Lessons from a minibinder designed against a KilA-N domain protein

The target was a KilA-N domain-containing protein from Trichomonas vaginalis, possibly just one domain of it.

Target sequence: MLDEIHRQEREEMENKLEAKDKSIQKRIPRSVPKGKEKNYKYMIYTEELENEEDRDMVMLHLVRRNNKSFYDLAKIYKSDRNWFYRENLPISMTPNEDVKQIVQDTLPQTHYDIKGCTILTFKEDLPLLKEKITEYFDNFKQAE

Its site combined a largely hydrophobic strand surface (M57, L120, T121, F122) with an acidic loop (E53, D54, D56) and a polar loop running from P108 to Y112. The binder was a 91-residue minibinder.

Starting sequence: SLPLRIANYVLNNPRSKVVEVDLRFRGHRIVEVYIYEDYAVLIDRAKGVNYLLDLVYEELYRIDSRGRVKEVGDIRLYKALRDLVRRLKAQ

Co-folded model of the target and the binder:
């Protein structure tokens, strides 16, 4: 009698743990390697706006790609639209979120509009943004 | 609030430059601009609000009819109002 109760409890616990593990595996996104692998490229590229009245503004596009998927950006990378580029970045780095935070910390909120992976800003702000973004990437490499 | 006090100062200061305008932009209609030094107050008849523009710190505040103040983070609106004020100051 006690042996059957203990066996049933163990079986129920094992089933519960197995169901939990399957649920966790189903919800886990594709595994993110530890941040020691350096196989990502990061680019911020520019887009000119169509309206004449918007010529003092620019759209920045934030892109992180692994080496295989960067091929689709090769023309932009080689063009004058390539505003900022780094390679050999670890997967643990969150450059899009960190760059967005740098913009918000650097500029008045009247100077940007952030939507997804795009940042609308004034061309006059680009030198300061590039300085701050460069500092971030240089300091991150040193702190690793 | 400090932005409301500054806006009222600009609106009531006899040394403020007052210009009638007709700027229509994205559902806004600016009809009058008060300029004092590096501040401007802009009257938006379409939205029923006023704006305080600070040209030094590059800040924009919306002030409703009840005196409630909200800082505005809208690059296109800021640019339109700033450019208008800069043109009026250059005249």
């Amino acid at each position: 009698m006690l042996d059957e109760i203990h066996r049933q409890e163990r079986e129920e616990m094992e089933n519960k743990l197995e169901a939990k593990d399957k649920s966790i595996q189903k919800r886990i996104p594709r595994s993110v390697p530890k941040g020691k692998e350096k196989n990502y490229k990061y680019m911020i590229y520019t887009e000119e706006l169509e309206n004449e009245e918007d010529r003092d503004m620019v759209m920045l596009h934030l892109v992180r790609r692994n080496n295989k998927s960067f091929y689709d950006l090769a023309k932009i990378y080689k063009s004058d639209r390539n505003w900022f580029y780094r390679e050999n970045l670890p997967i643990s780095m969150t450059p899009n979120e960190d760059v967005k935070q740098i913009v918000q910390d650097t500029l008045p909120q009247t100077h940007y509009d952030i939507k997804g992976c795009t940042i609308l800003t004034f061309k006059e702000d680009l030198p300061l943004l590039k300085e701050k973004i460069t500092e971030y990437f240089d300091n991150f490499k040193q702190a690793e | 609030s400090l932005p409301l006090r500054i806006a009222n100062y600009v609106l009531n200061n006899p040394r403020s430059k007052v210009v009638e305008v007709d700027l229509r932009f994205r559902g806004h209609r600016i009809v009058e601009v008060y300029i004092y030094e590096d501040y401007a107050v802009l009257i938006d008849r379409a939205k029923g609000v006023n704006y305080l523009l600070d040209l030094v710190y590059e800040e924009l505040y919306r002030i409703d009819s009840r005196g409630r103040v909200k800082e505005v983070g809208d690059i296109r609106l800021y640019k339109a109002l700033r450019d208008l004020v800069r043109r009026l100051k250059a005249q």

The binder met this site mainly through its second helix, which carried I75, Y78, K79 and R82. Each candidate was made from the incumbent, the best design so far, and compared with it. All structures and outcomes here were computed by prediction, and none was measured in an assay.

The first candidate was E71H/D74M. Both binder acids, E71 on a strand and D74 in a loop, had only grazed target Q109. Predicted affinity was far lower, and the model could not place the binder reliably. Such faint original contacts did not explain so large a loss.

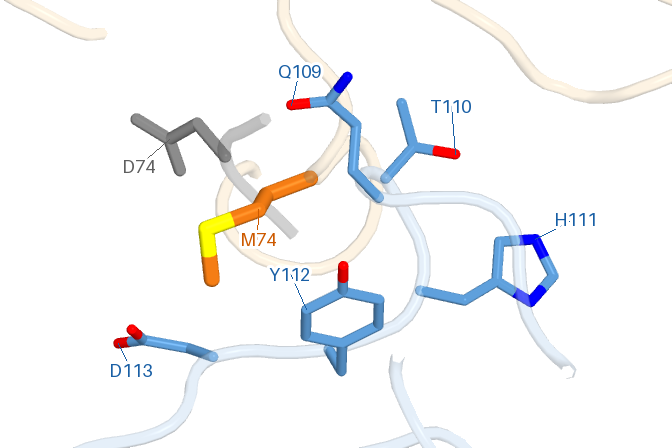
D74M near target Q109, T110 and H111, with the old side chain gray, the new one orange and target residues blue. Each close-up shows one of several predicted models, with close polar atoms joined by dashes; the text goes by what most predictions agree on, which may be fewer bonds.

E71D/R76Q shortened the acid beside target Q109 and replaced a second-helix arginine that formed a salt bridge with target D54. The calculation strongly disfavored it, and no dependable complex emerged. Neutral glutamine cannot form that bridge, a plausible cost, although E71D may have contributed.

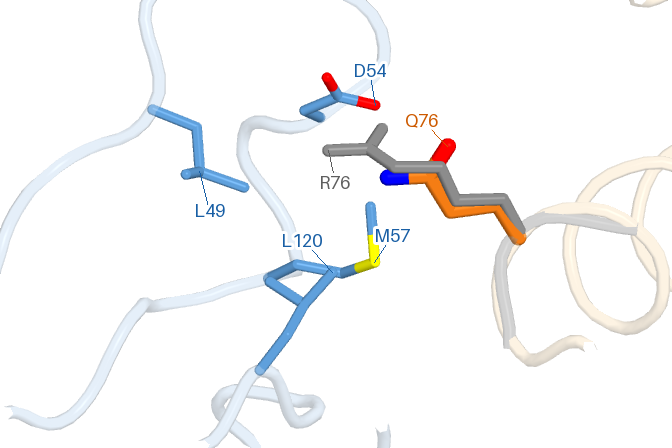
R76Q near target L49, D54, M57 and L120.

Next came I75V/R76K. Binder I75 had nestled against target M57, T110 through Y112, and L120 through F122, while R76 paired with D54. The candidate ranked far lower, with its placement uncertain. Both replacements were conservative, but valine fills less space, and lysine keeps the charge without arginine's reach and forked hydrogen bonding. Either difference could have mattered.

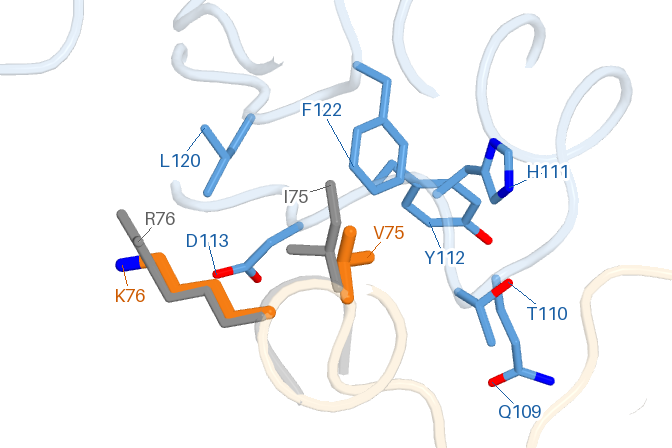
I75V/R76K with target Q109 through D113, L120 and F122.

E58L/I75R changed the same isoleucine and a strand glutamate. Binder E58 had hydrogen-bonded to target H111 and, through the backbone, to T110, while lying near the like charge of E124. The pair was predicted to be severely damaging, leaving no trustworthy binding mode. Burying arginine's charge on a hydrophobic patch was a likely liability.

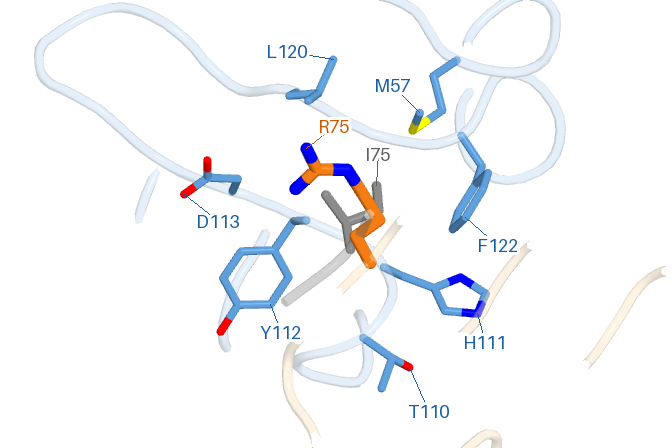
I75R with target M57, H111, L120 and F122.

In G73L/R82K, the binder's loop glycine had brushed target Q109, and its arginine had bridged to D56 while resting on F122. Predicted affinity fell sharply, and the docking was unresolved. Leucine may have restricted the loop's backbone, or lysine may have been a poor substitute for arginine's flat charged group against an aromatic ring.

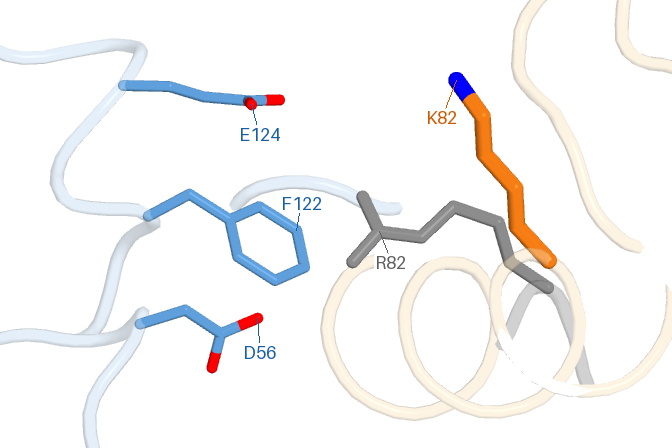
R82K near target D56, F122 and E124.

Y78F/K79N altered neighbors on the second helix. Y78 had lain against target T110, H111 and F122. K79 had formed a salt bridge with D56, hydrogen-bonded to the E53 backbone and leaned on M57 and F122. This candidate ranked much lower and had no reliable placement. Phenylalanine kept the ring, so suspicion fell more on the short, neutral asparagine, though the lost hydroxyl could also have counted.

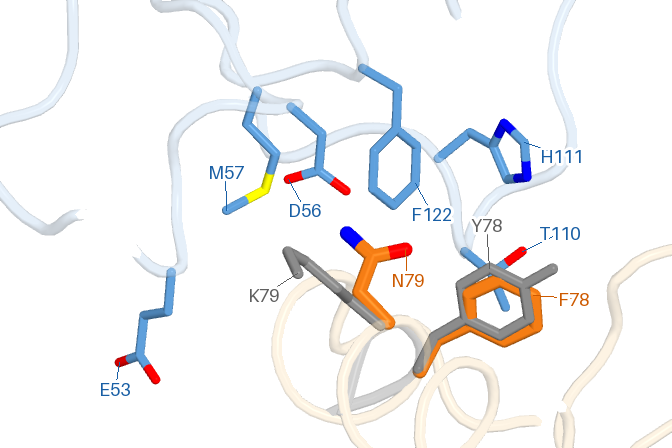
Y78F/K79N with target E53, D56, M57, H111 and F122.

E71F/R82Y put aromatic rings in place of the glutamate skirting target Q109 and the arginine contacting D56 and F122. It was heavily disfavored by the calculation, which settled on no clear complex. Tyrosine cannot supply a salt bridge, but since lysine had also appeared in a losing pair, charge alone might not suffice at position 82.

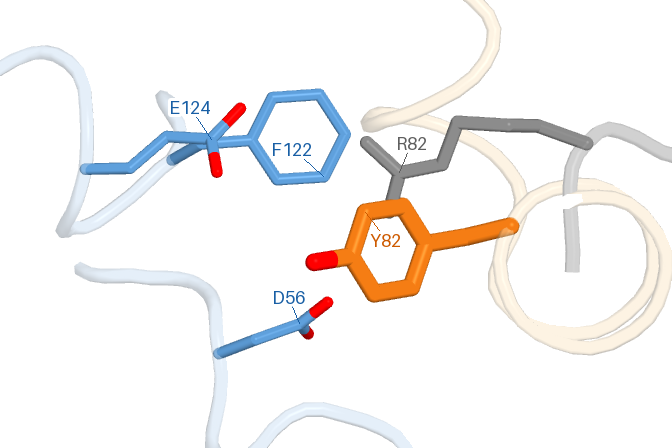
R82Y near target D56, F122 and E124.

Y78N/R82H replaced two binder residues that both touched target F122, the tyrosine also meeting T110 and H111 and the arginine D56. Predicted affinity was much lower, with no credible docking. Smaller side chains probably covered F122 less well, and mostly neutral histidine would be a poor partner for D56.

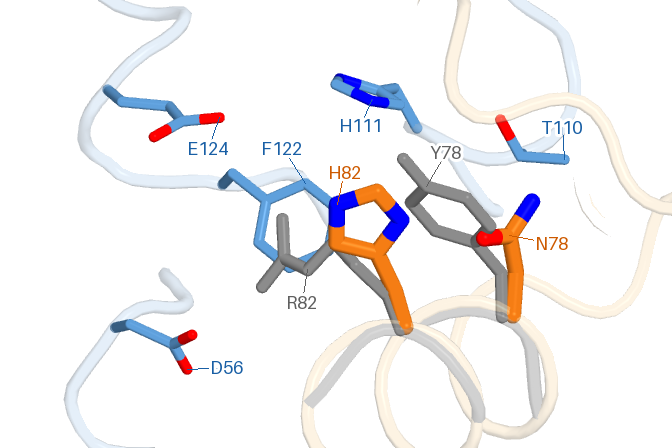
Y78N/R82H with target D56, T110, H111 and F122.

E58L/I75W exchanged the glutamate bonded to target T110 and H111 and enlarged the isoleucine seated among M57, Y112 and F122. It ranked plainly lower. L58 kept the backbone bond to T110 and rested on P108 and H111, but lost the hydrogen bond to H111. W75 touched M57, D113 and L120, giving up isoleucine's other contacts. Binder R5 and Y78 gained hydrogen bonds to target Q8 and H111, respectively, while R76 lost its bridge to D54 and K79 its packing against D56. The bulky ring probably shifted the helix.

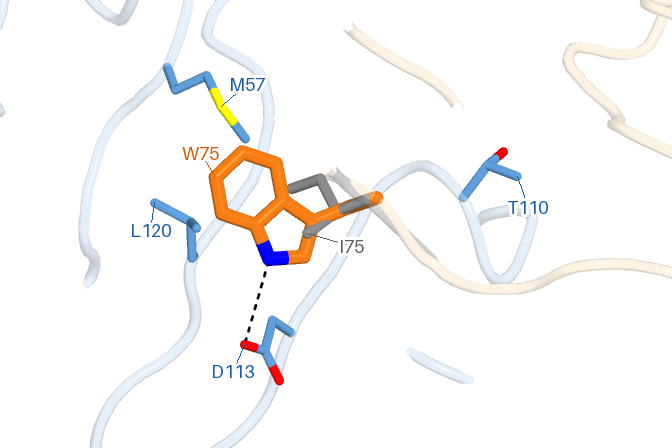
I75W with target M57, T110, D113 and L120.

E58S/I75W again changed the binder's contact with target T110 and H111 and its isoleucine on the hydrophobic patch. The combination was predicted to be very damaging, and the binder's position was indeterminate. Tryptophan may again have been too large, but the contacts did not explain why it fared worse with serine than with leucine.

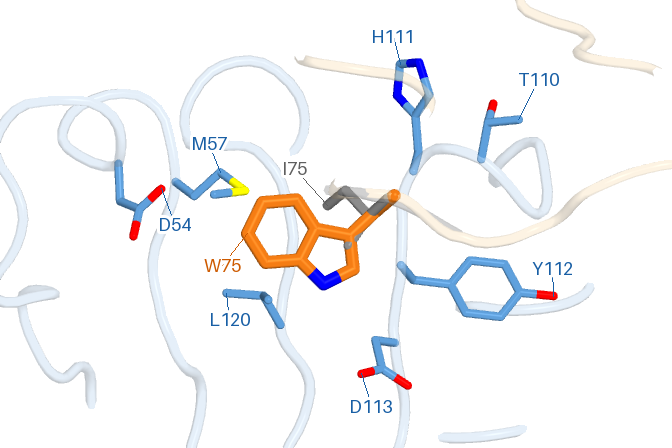
I75W with target D54, M57, H111, Y112 and L120.

With E71D/Y78R, the replaced residues were the glutamate at the fringe of target Q109 and the tyrosine against T110, H111 and F122. The ranking dropped steeply, and no convincing complex formed in the model. A flexible cation may have been unable to reproduce the ring's packing, although E71D was not tested alone.

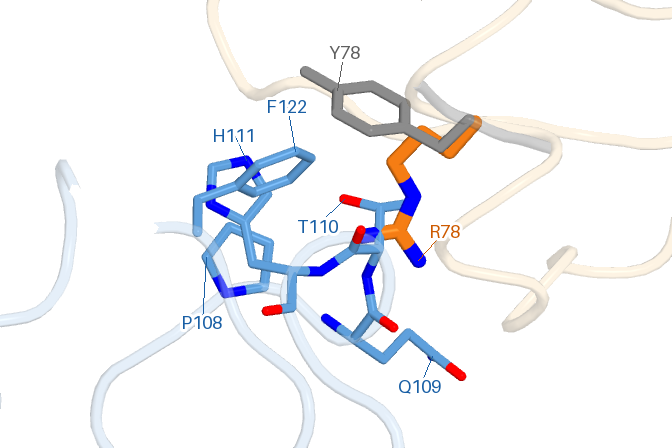
Y78R with target P108 through H111 and F122.

Y78S/K79Y removed that same ring and put another where the lysine had reached target E53, D56, M57 and F122. The calculation disfavored it by a wide margin and left the pose in doubt. Serine probably left a gap beside H111, while tyrosine offered the acidic loop no positive charge.

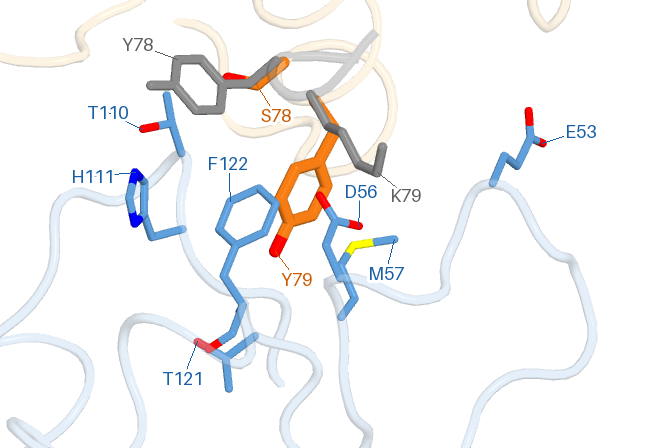
Y78S/K79Y with target E53, D56, M57, H111 and F122.

Y39R/D54M changed two binder strand residues, neither of which had any consistent contact with the target. Predicted affinity was far higher, and this candidate became the incumbent. R39 hydrogen-bonded to target H6 and formed a salt bridge with E9, while binder M54 settled against E9. The pair apparently added a foothold near the target's N-terminus. Gaining a cation and losing an acid would both suit that acidic stretch, so neither replacement could take sole credit.

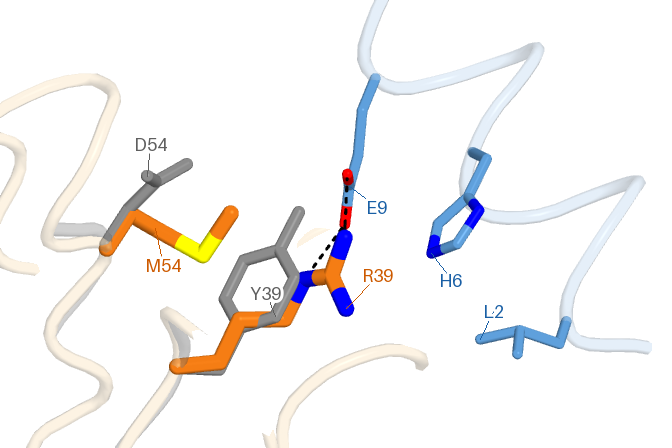
Y39R/D54M with target L2, H6 and E9.

I6L/R76Q was built on this new incumbent, in which binder I6, on the first helix, touched target E9, and R76 bridged to target D54 and lay against L120. It ranked far lower and could not be docked with confidence. This second loss involving R76Q strengthened the case for arginine, though the altered branching at position 6 could also have hurt.

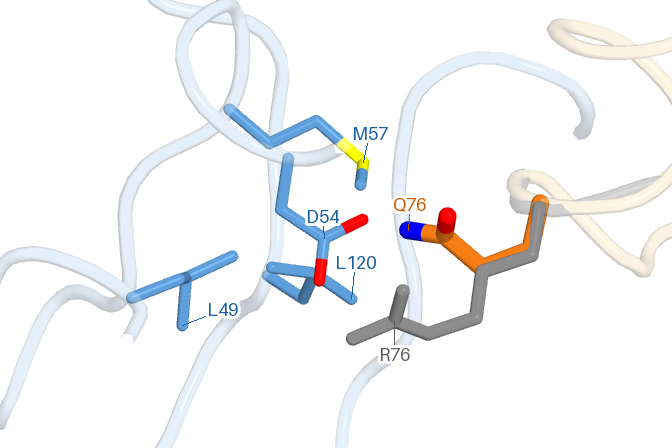
R76Q beside target L49, D54, M57 and L120.

E58S/D74G removed two binder acids. E58 had bonded to target T110 and H111 near E124, and D74 had lightly touched Q109 and T110. The pair was predicted to be clearly advantageous and was carried into the incumbent. S58 kept both hydrogen bonds and packed against P108 and H111, while G74 made a backbone-to-backbone hydrogen bond with Q109. Binder I75 gained contact with target D113 and lost it with T110. Serine probably relieved repulsion from E124, and glycine may have let the loop approach more closely. The earlier loss with E58S had come alongside I75W and on a different background, so serine's own effect remained unknown.

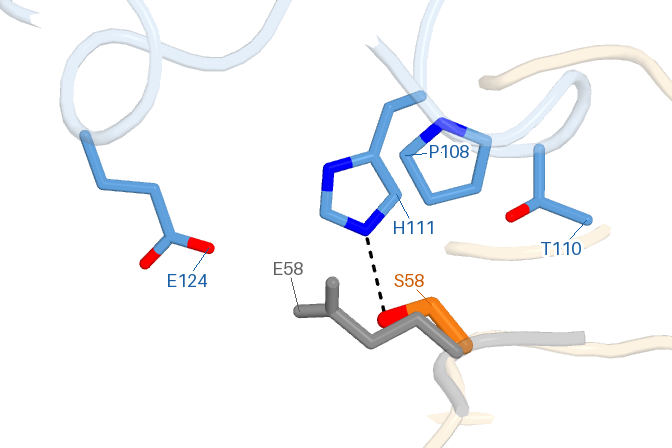
E58S with target P108, T110, H111 and E124.

I75Q/K79V replaced the isoleucine contacting target M57, H111 through D113 and L120 through F122, and the lysine engaging E53, D56, M57 and F122. Predicted affinity was far lower, with no secure pose. The pair put a polar amide on the hydrophobic patch and a short hydrocarbon beside the acidic loop, probably mismatching both surfaces.

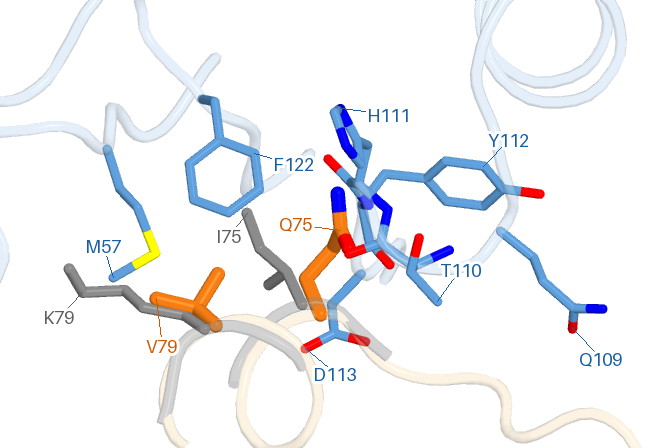
I75Q/K79V with target M57, H111, Y112 and F122.

The best design overall was therefore the starting binder with Y39R/D54M/E58S/D74G. It ranked far higher than the start, and its interface was predicted with confidence.

Final sequence: SLPLRIANYVLNNPRSKVVEVDLRFRGHRIVEVYIYEDRAVLIDRAKGVNYLLMLVYSELYRIDSRGRVKEVGGIRLYKALRDLVRRLKAQ

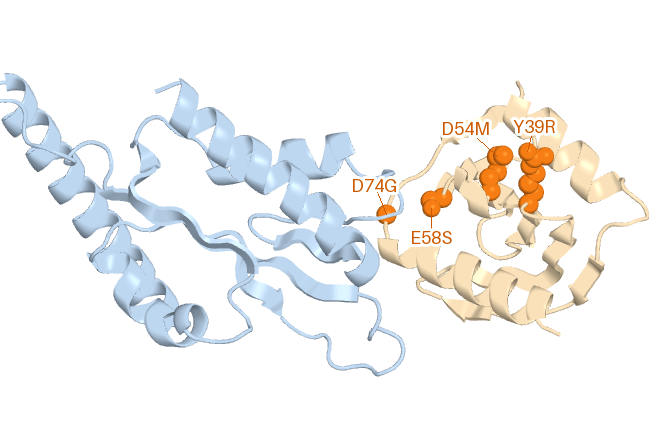
The final complex, with the target pale blue, the binder pale orange and side chains that differ from the start as orange spheres.

Taken together, the predictions favored keeping the binder's second helix intact. Position 75 suited isoleucine against target M57, L120 and F122, and position 78 suited tyrosine against T110, H111 and F122. The target's acidic loop called for long cations, with R76 facing D54, and K79 and R82 facing D56. Even conservative replacements at these positions appeared only in losing candidates, although every one was tested in a pair.

Around that core, the calculation favored a small polar residue at binder position 58 together with glycine at 74, with G73 and G74 hydrogen-bonding through their backbones to target Q109. It also favored arginine at 39 with methionine at 54, although their contacts near the target's N-terminus were not among those identified in the final model. The changes to avoid, by these predictions, were resizing or polarizing position 75, losing the tyrosine at 78, and shortening or neutralizing the cations that faced the acidic loop.